A lysine stands out from a helix of the Baseplate J-like protein, offering a positive charge amid the valines and leucines of the site. Alongside runs a strand with backbone groups and polar side chains available for hydrogen bonding. The binder, a 115-residue nanobody, spans both helix and strand.

Target sequence: MMRTCARSPIASSCKRPKITRYGIDATLFLYPGPEVAPILTEAKQRLQNYVLTMRRLGRSIRRSGIIAALTVEGVERVEVAQPAADIVLDKTQAGYCTGVNITPGRADD

Starting nanobody: QVQLQESGGGLVQAGGSLRLSCAVSGITVYDSSHYWYRQAPGKQRELVAIINRSGHIYYADSAKGRFTISRDNTKNTVYLQMDNLKPEDTAVYYCNADENFDSYWGQGTQVTVSS

Folding the sequences together gives this model.
């Protein structure tokens, strides 16, 4: 029992991971006509799945990943205001999403 | 514990106005996105309006130009001002709040618009 990680089977557990907090602020530009509520619900669910999947050591948060998660049927395009750049994380770091702001917009605006 | 309570519904003549209130406790209205939905008998629940955390607002086509969503941080309350009401606006109106991925709902308030 001489080392700080003697009881852990995983070497990375010898140190506390560094938590990098981030928020997501995005606009979904929707095609005309479709019901907004189902589109928004699906997009939020897929984003939640992405965020939880990426809550692991060494999982960088990519703006392209956020866009892909939010691009459900009925969405023409997604603009991501936050994070303003990819959040690059090494194996000692993990991301933690502290806030989500998803706003619908019209594609012809 | 988060609670949302709607009030301000009732019976009104066509062309009239009502103001719905959604009193919020347990979270701050400026830290959440807020929604008004409605559900008429025999119909699916539909989105009426959104005011997001940043203050951006969205209206469904059925509400645009007649309804106004707003919020008051001092009272921690979200409002829906409904003007020029029509019989097709008759429904139970629900307020809803998202804090991150947690979703909270009120019990609903009945709005009845007679012709």
């Amino acid at each position: 029992m001489m080392r700080t990680c003697a009881r852990s089977p995983i070497a990375s557990s010898c140190k506390r991971p560094k938590i990098t907090r981030y928020g997501i602020d995005a606009t979904l530009f929707l095609y005309p006509g479709p019901e907004v509520a189902p589109i928004l619900t699906e997009a939020k669910q897929r984003l939640q799945n992405y965020v939880l999947t990426m809550r692991r050591l060494g999982r960088s948060i990519r703006r392209s990943g956020i866009i892909a998660a939010l691009t459900v049927e009925g969405v023409e395009r997604v603009e991501v205001a936050q994070p303003a750049a990819d959040i690059v994380l090494d194996k000692t770091q993990a991301g933690y999403c502290t806030g989500v702001n998803i706003t619908p917009g019209r594609a012809d605006d | 514990q988060v609670q949302l309570q709607e009030s301000g519904g009732g019976l009104v003549q066509a062309g009239g106005s009502l103001r719905l209130s959604c009193a919020v406790s347990g979270i701050t209205v400026y830290d959440s996105s807020h929604y008004w939905y409605r559900q008429a008998p025999g119909k699916q629940r539909e989105l009426v309006a959104i005011i997001n955390r940043s203050g951006h607002i969205y209206y469904a086509d059925s509400a645009k130009g007649r309804f106004t969503i707003s919020r008051d941080n001092t009272k921690n309350t979200v409002y829906l001002q409904m003007d020029n009401l029509k019989p097709e606006d008759t429904a139970v109106y629900y307020c809803n709040a998202d804090e991150n991925f947690d979703s909270y709902w009120g019990q609903g308030t009945q709005v009845t618009v007679s012709s």

Every structure and binding effect described here is predicted by computation, not measured. Numbering is sequential along each chain and follows no antibody scheme. Each variant is made from the incumbent, the best design so far, and compared with it.

Changing Asp98 to Thr in CDR3 is classed as affinity-reducing in the prediction. The aspartate forms a salt bridge with that helical lysine, the target's Lys44, whereas neutral threonine only grazes it. Losing the charge pair is the likely cost, and Asp98 stays.

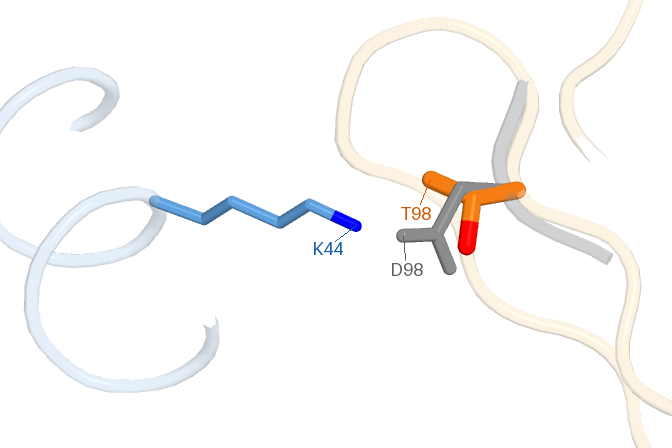
Asp98 to Thr beside target Lys44, with the old side chain gray, the new one orange and the target blue. Throughout, dashed lines are the polar contacts of just the one model drawn; the text follows the consensus of the predictions, so the two can differ.

With Asn52 to Ala in CDR2, predicted binding goes down. The asparagine lies against the target's Asn101 and hydrogen-bonds to its Thr103, while alanine, short and nonpolar, hardly reaches either. The binder's His56 settles against Thr103, apparently without making up the loss.

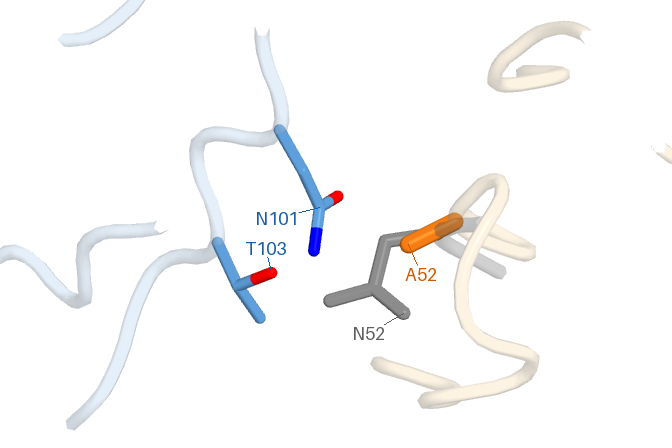
Asn52 to Ala, with target Asn101 and Thr103.

As a variant of the incumbent, Tyr35 to Arg in CDR1 is predicted to be a far weaker binder. Tyrosine both rests on the target's Lys44 and hydrogen-bonds to it. Arginine would bring a positive charge close to that lysine, but no reliable model of the complex emerges, so repulsion is only an inference.

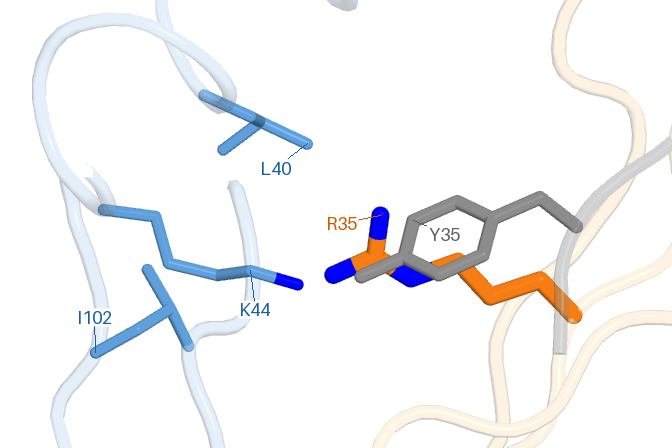
Tyr35 to Arg, with target Lys44, Leu40 and Ile102.

Tyr35 to Met, at the same position, is computed to be affinity-reducing. Methionine gives up the hydrogen bond and makes only glancing contact with the target's Lys44. Since an uncharged replacement also loses ground, the tyrosine's ring and hydroxyl probably contribute in their own right.

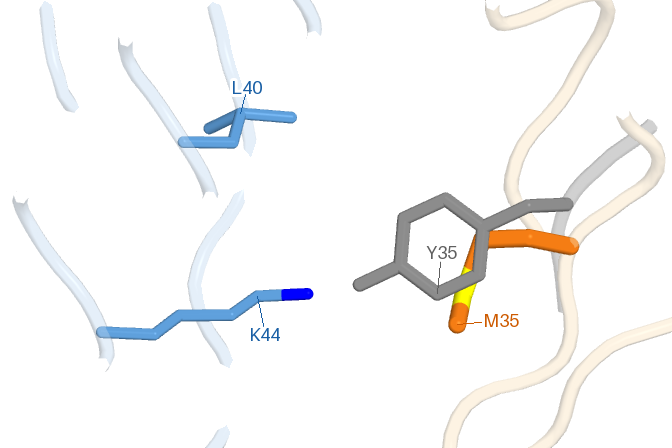
Tyr35 to Met, with target Leu40 and Lys44.

When Ser33 to Gln in CDR1 is paired with Arg53 to Ser in CDR2, predicted binding goes up. Ser33 scarcely meets the target's Asn101, but the longer glutamine lies against it and hydrogen-bonds to the backbone of neighbouring Ile102. Position 53 keeps its backbone hydrogen bond to Asn101, and serine adds one from its side chain. Both changes plausibly improve the polar fit to the strand, though their shares cannot be separated. Both are carried forward.

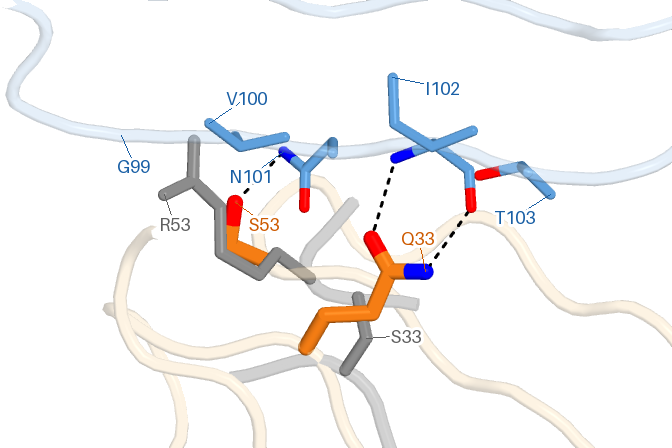
Ser33 to Gln and Arg53 to Ser, along the target strand from Gly99 to Thr103.

A variant combining Ile50 to Val, Ser54 to Asn and His56 to Arg, all in CDR2, is modelled as a stronger binder. Valine sits on the target's Pro104 as isoleucine does. Asn54 turns a marginal contact with target Asp25 into a hydrogen bond, and Arg56 hydrogen-bonds to target Thr27, where histidine has no steady partner.

Elsewhere, the binder's Gln33 and Tyr35 gain packing against the target's Ile102 and Leu40, respectively. Longer polar side chains reaching a second strand may explain the gain, but no single change can claim it. All three enter the incumbent.

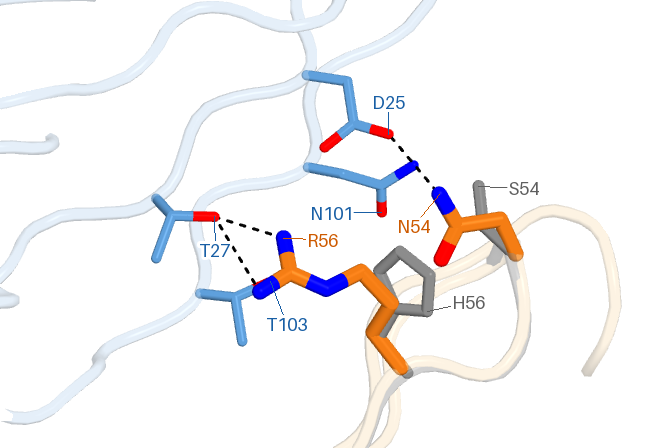
Ser54 to Asn and His56 to Arg, with target Asp25, Thr27, Asn101 and Thr103.

Gln33 to Lys in CDR1 is classed as strongly affinity-reducing in the prediction. Glutamine fits against the target's Asn101 and Ile102 and hydrogen-bonds to the latter's backbone; with lysine, the nanobody cannot be placed with confidence. Replacing a neutral amide with a positive charge near target Lys44 is a plausible cause, though there are no new contacts to confirm it.

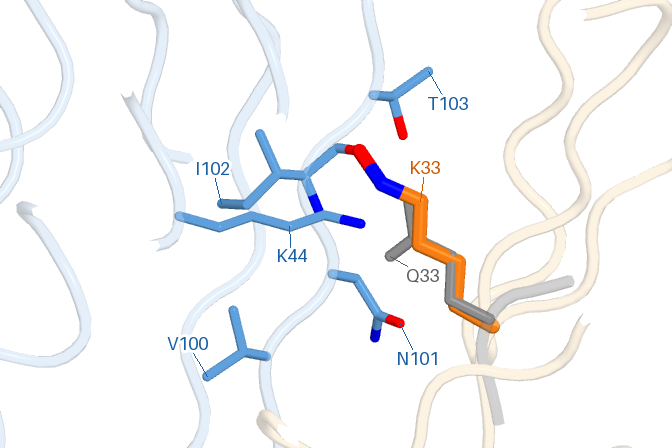
Gln33 to Lys, with target Lys44 and the strand from Val100 to Thr103.

With Asn100 to Gly in CDR3, predicted binding stays about where it is. Hydrogen bonds to the backbone of the target's Thr98 and Gly99 give way to a faint contact with its Val100, and the binder's Gln33 loses its packing against target Ile102. The asparagine's bonds seem to bring little net benefit, perhaps because water serves those groups as well. The incumbent is unchanged.

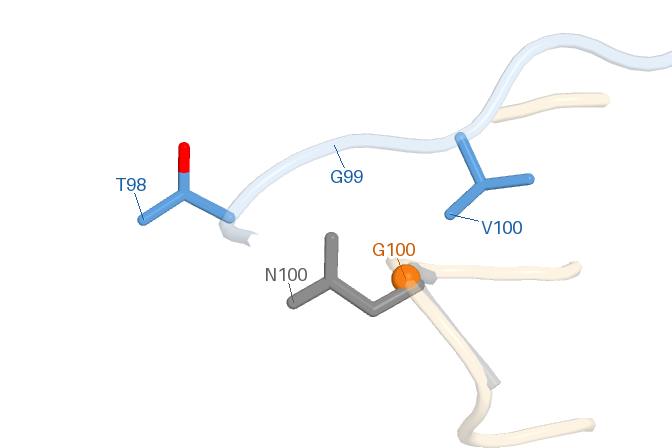
Asn100 to Gly, with target Thr98, Gly99 and Val100.

The variant carrying Tyr35 to Ile in CDR1 and Arg56 to Ser in CDR2 is expected to be a weaker binder. Isoleucine only brushes the target's Leu40 and Lys44 and has no hydroxyl to offer, while serine loses the hydrogen bond to target Thr27. The binder's Gln33 picks up a bond to Lys44 but loses its packing on the strand, and its Asn100 lets go of target Gly99. The result agrees with the earlier losses at position 35, although either change could contribute.

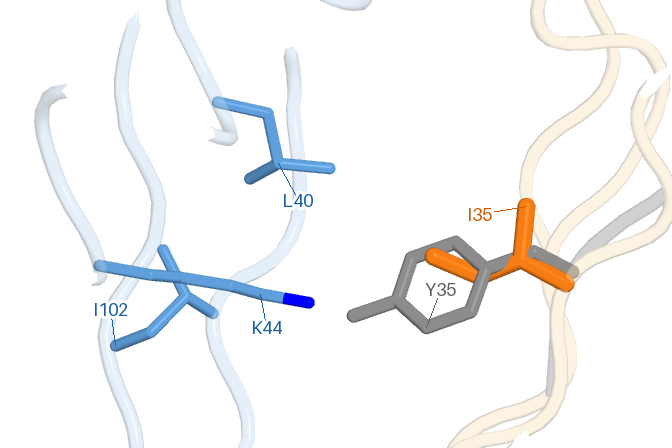
Tyr35 to Ile, with target Leu40, Lys44 and Ile102.

Asp98 to Glu in CDR3 is computed to be roughly affinity-neutral. Glutamate preserves the salt bridge to the target's Lys44 and also lies against it, while the binder's Tyr35 loses its packing there and on target Leu40. Set beside the threonine result, this suggests that charge matters more than length at this position. The incumbent keeps Asp98.

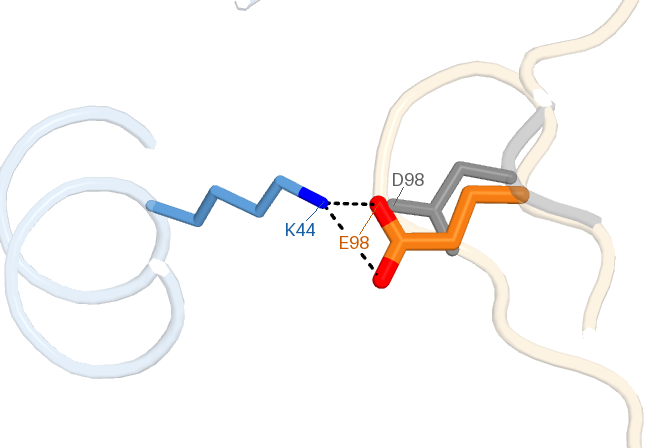
Asp98 to Glu beside target Lys44.

When Asn52 to Arg and Ser53 to Val in CDR2 join Asn100 to Ile in CDR3, predicted binding falls sharply. The original residues all hydrogen-bond to the target between Thr98 and Thr103, and the variant yields no trustworthy bound arrangement. A bulky arginine may not fit where Asn52 sits, but the blame cannot be assigned.

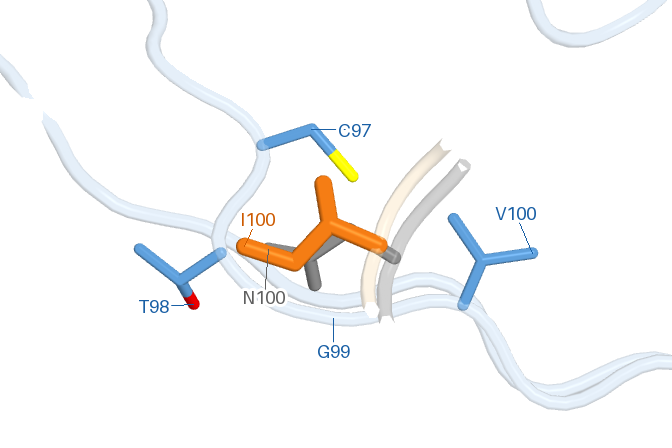
Asn100 to Ile, with target Cys97 through Val100.

As a variant of the incumbent, Asn52 to Glu with Ser53 to Thr is predicted to bind far more weakly. The original CDR2 pair holds the target's Asn101 and Thr103, but the new complex is too uncertain to read contacts from. Glutamate is longer than asparagine, charged and without an amide to donate a hydrogen bond, any of which might matter, though neither change is tested alone.

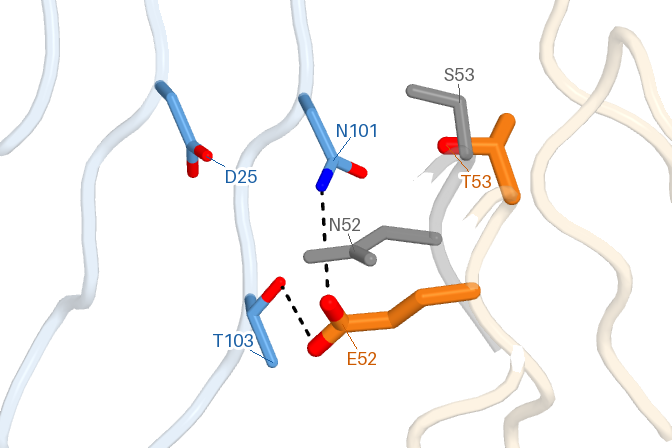
Asn52 to Glu and Ser53 to Thr, with target Asp25, Asn101 and Thr103.

Tyr58 to Met and Tyr59 to Met in CDR2, together with Asn100 to Ser in CDR3, are computed to be strongly affinity-reducing. Tyr58 spreads over the target's Val36, Pro104 and Arg106, whereas methionine shifts to Thr103 and Pro104. Position 59 loses its backbone hydrogen bond to Arg106, and Ser100 retains only slight contact with the target. Because glycine is tolerated at position 100, suspicion falls mainly on the loss of the aromatic pair.

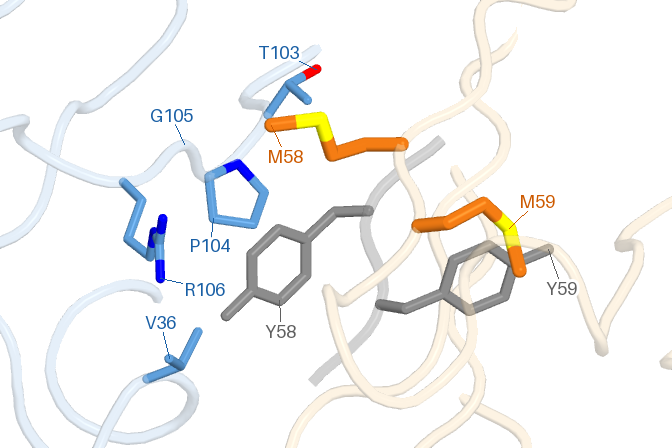
Tyr58 to Met and Tyr59 to Met, with target Val36 and Thr103 through Arg106.

With Arg56 to Gln and Tyr58 to Ala in CDR2, predicted binding drops a long way. Glutamine lacks the hydrogen bond to target Thr27, and alanine leaves the tyrosine's broad footprint almost untouched. The binder's Gln33 and Tyr35 lose packing too, and a new contact between framework Gln44 and target Glu35 does not appear to compensate. Together, the changes seem to loosen the interface well beyond CDR2.

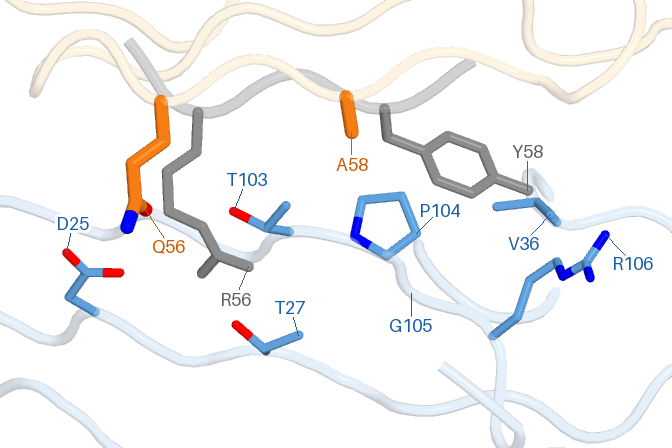
Arg56 to Gln and Tyr58 to Ala, with target residues including Thr27, Val36, Pro104 and Arg106.

The CDR2 variant with Ser53 to Thr, Asn54 to Lys and Tyr59 to Phe is predicted to bind about as well as the incumbent. Threonine keeps the hydrogen bonds to target Asn101 and adds packing, lysine makes a salt bridge in place of the hydrogen bond to target Asp25, and phenylalanine preserves the backbone bond to target Arg106. Each retains its partner, which may explain the tie, and none is carried forward. The tolerance of Thr53 here also points to Glu52 as the likelier problem in their earlier pairing.

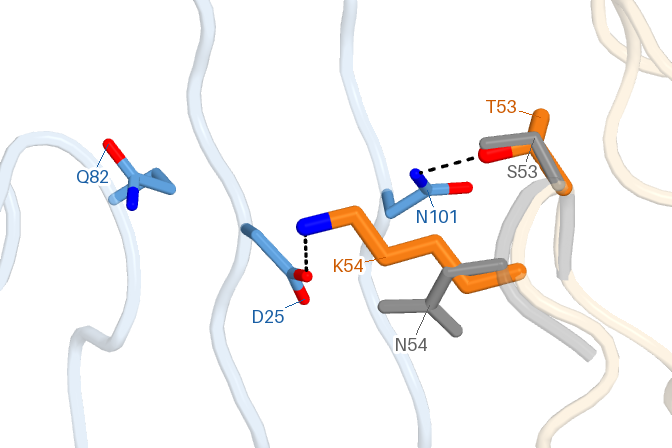
Ser53 to Thr and Asn54 to Lys, with target Asp25, Gln82 and Asn101.

Asn100 to Leu in CDR3 is classed as affinity-enhancing in the prediction. Leucine gives up the hydrogen bonds to the target backbone and nestles against its Cys97, Gly99 and Val100, while the binder's Tyr58 loses its packing against target Val36. Covering this patch with a nonpolar side chain is probably worth more than the asparagine's bonds, consistent with how little glycine costs. Leu100 is kept.

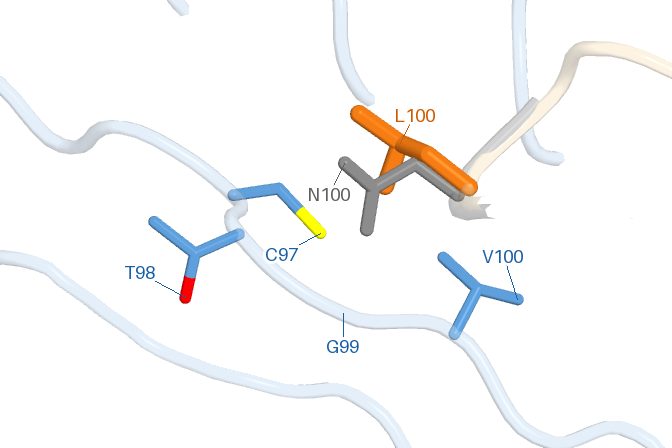
Asn100 to Leu, with target Cys97, Thr98, Gly99 and Val100.

That variant is the best design overall, carrying Ser33 to Gln, Ile50 to Val, Arg53 to Ser, Ser54 to Asn, His56 to Arg and Asn100 to Leu. It is predicted to bind far better than the starting nanobody, and its interface is modelled with confidence.

Final nanobody: QVQLQESGGGLVQAGGSLRLSCAVSGITVYDSQHYWYRQAPGKQRELVAVINSNGRIYYADSAKGRFTISRDNTKNTVYLQMDNLKPEDTAVYYCNADELFDSYWGQGTQVTVSS

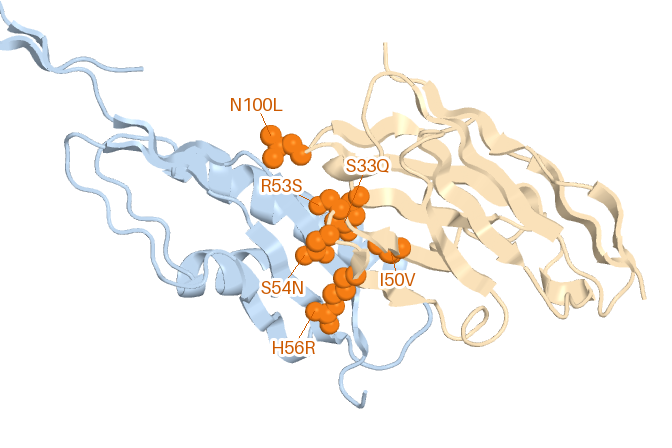
The final complex, with the target pale blue, the binder pale orange and the side chains that differ from the start as orange spheres.

The predictions favor a binder that meets the target's Lys44 with an acidic residue at position 98 and a tyrosine at 35. Along the strand they favor neutral hydrogen-bonding side chains: glutamine at 33, asparagine at 52, and serine or threonine at 53. Asparagine or lysine at 54 and arginine at 56 reach the target's Asp25 and Thr27, and aromatic residues at 58 and 59 suit the region around its Pro104 and Arg106, though the evidence for these positions comes from combined changes.

In CDR3, leucine is preferred at 100. The binder's neighbouring Phe101, lying against the helix, and its framework Asp61, paired with target Arg106, are present from start to finish but untested. The predictions argue against positive charge at 33 or 35, removing the acid at 98, replacing Asn52, and giving up the aromatic rings at 35 and 58.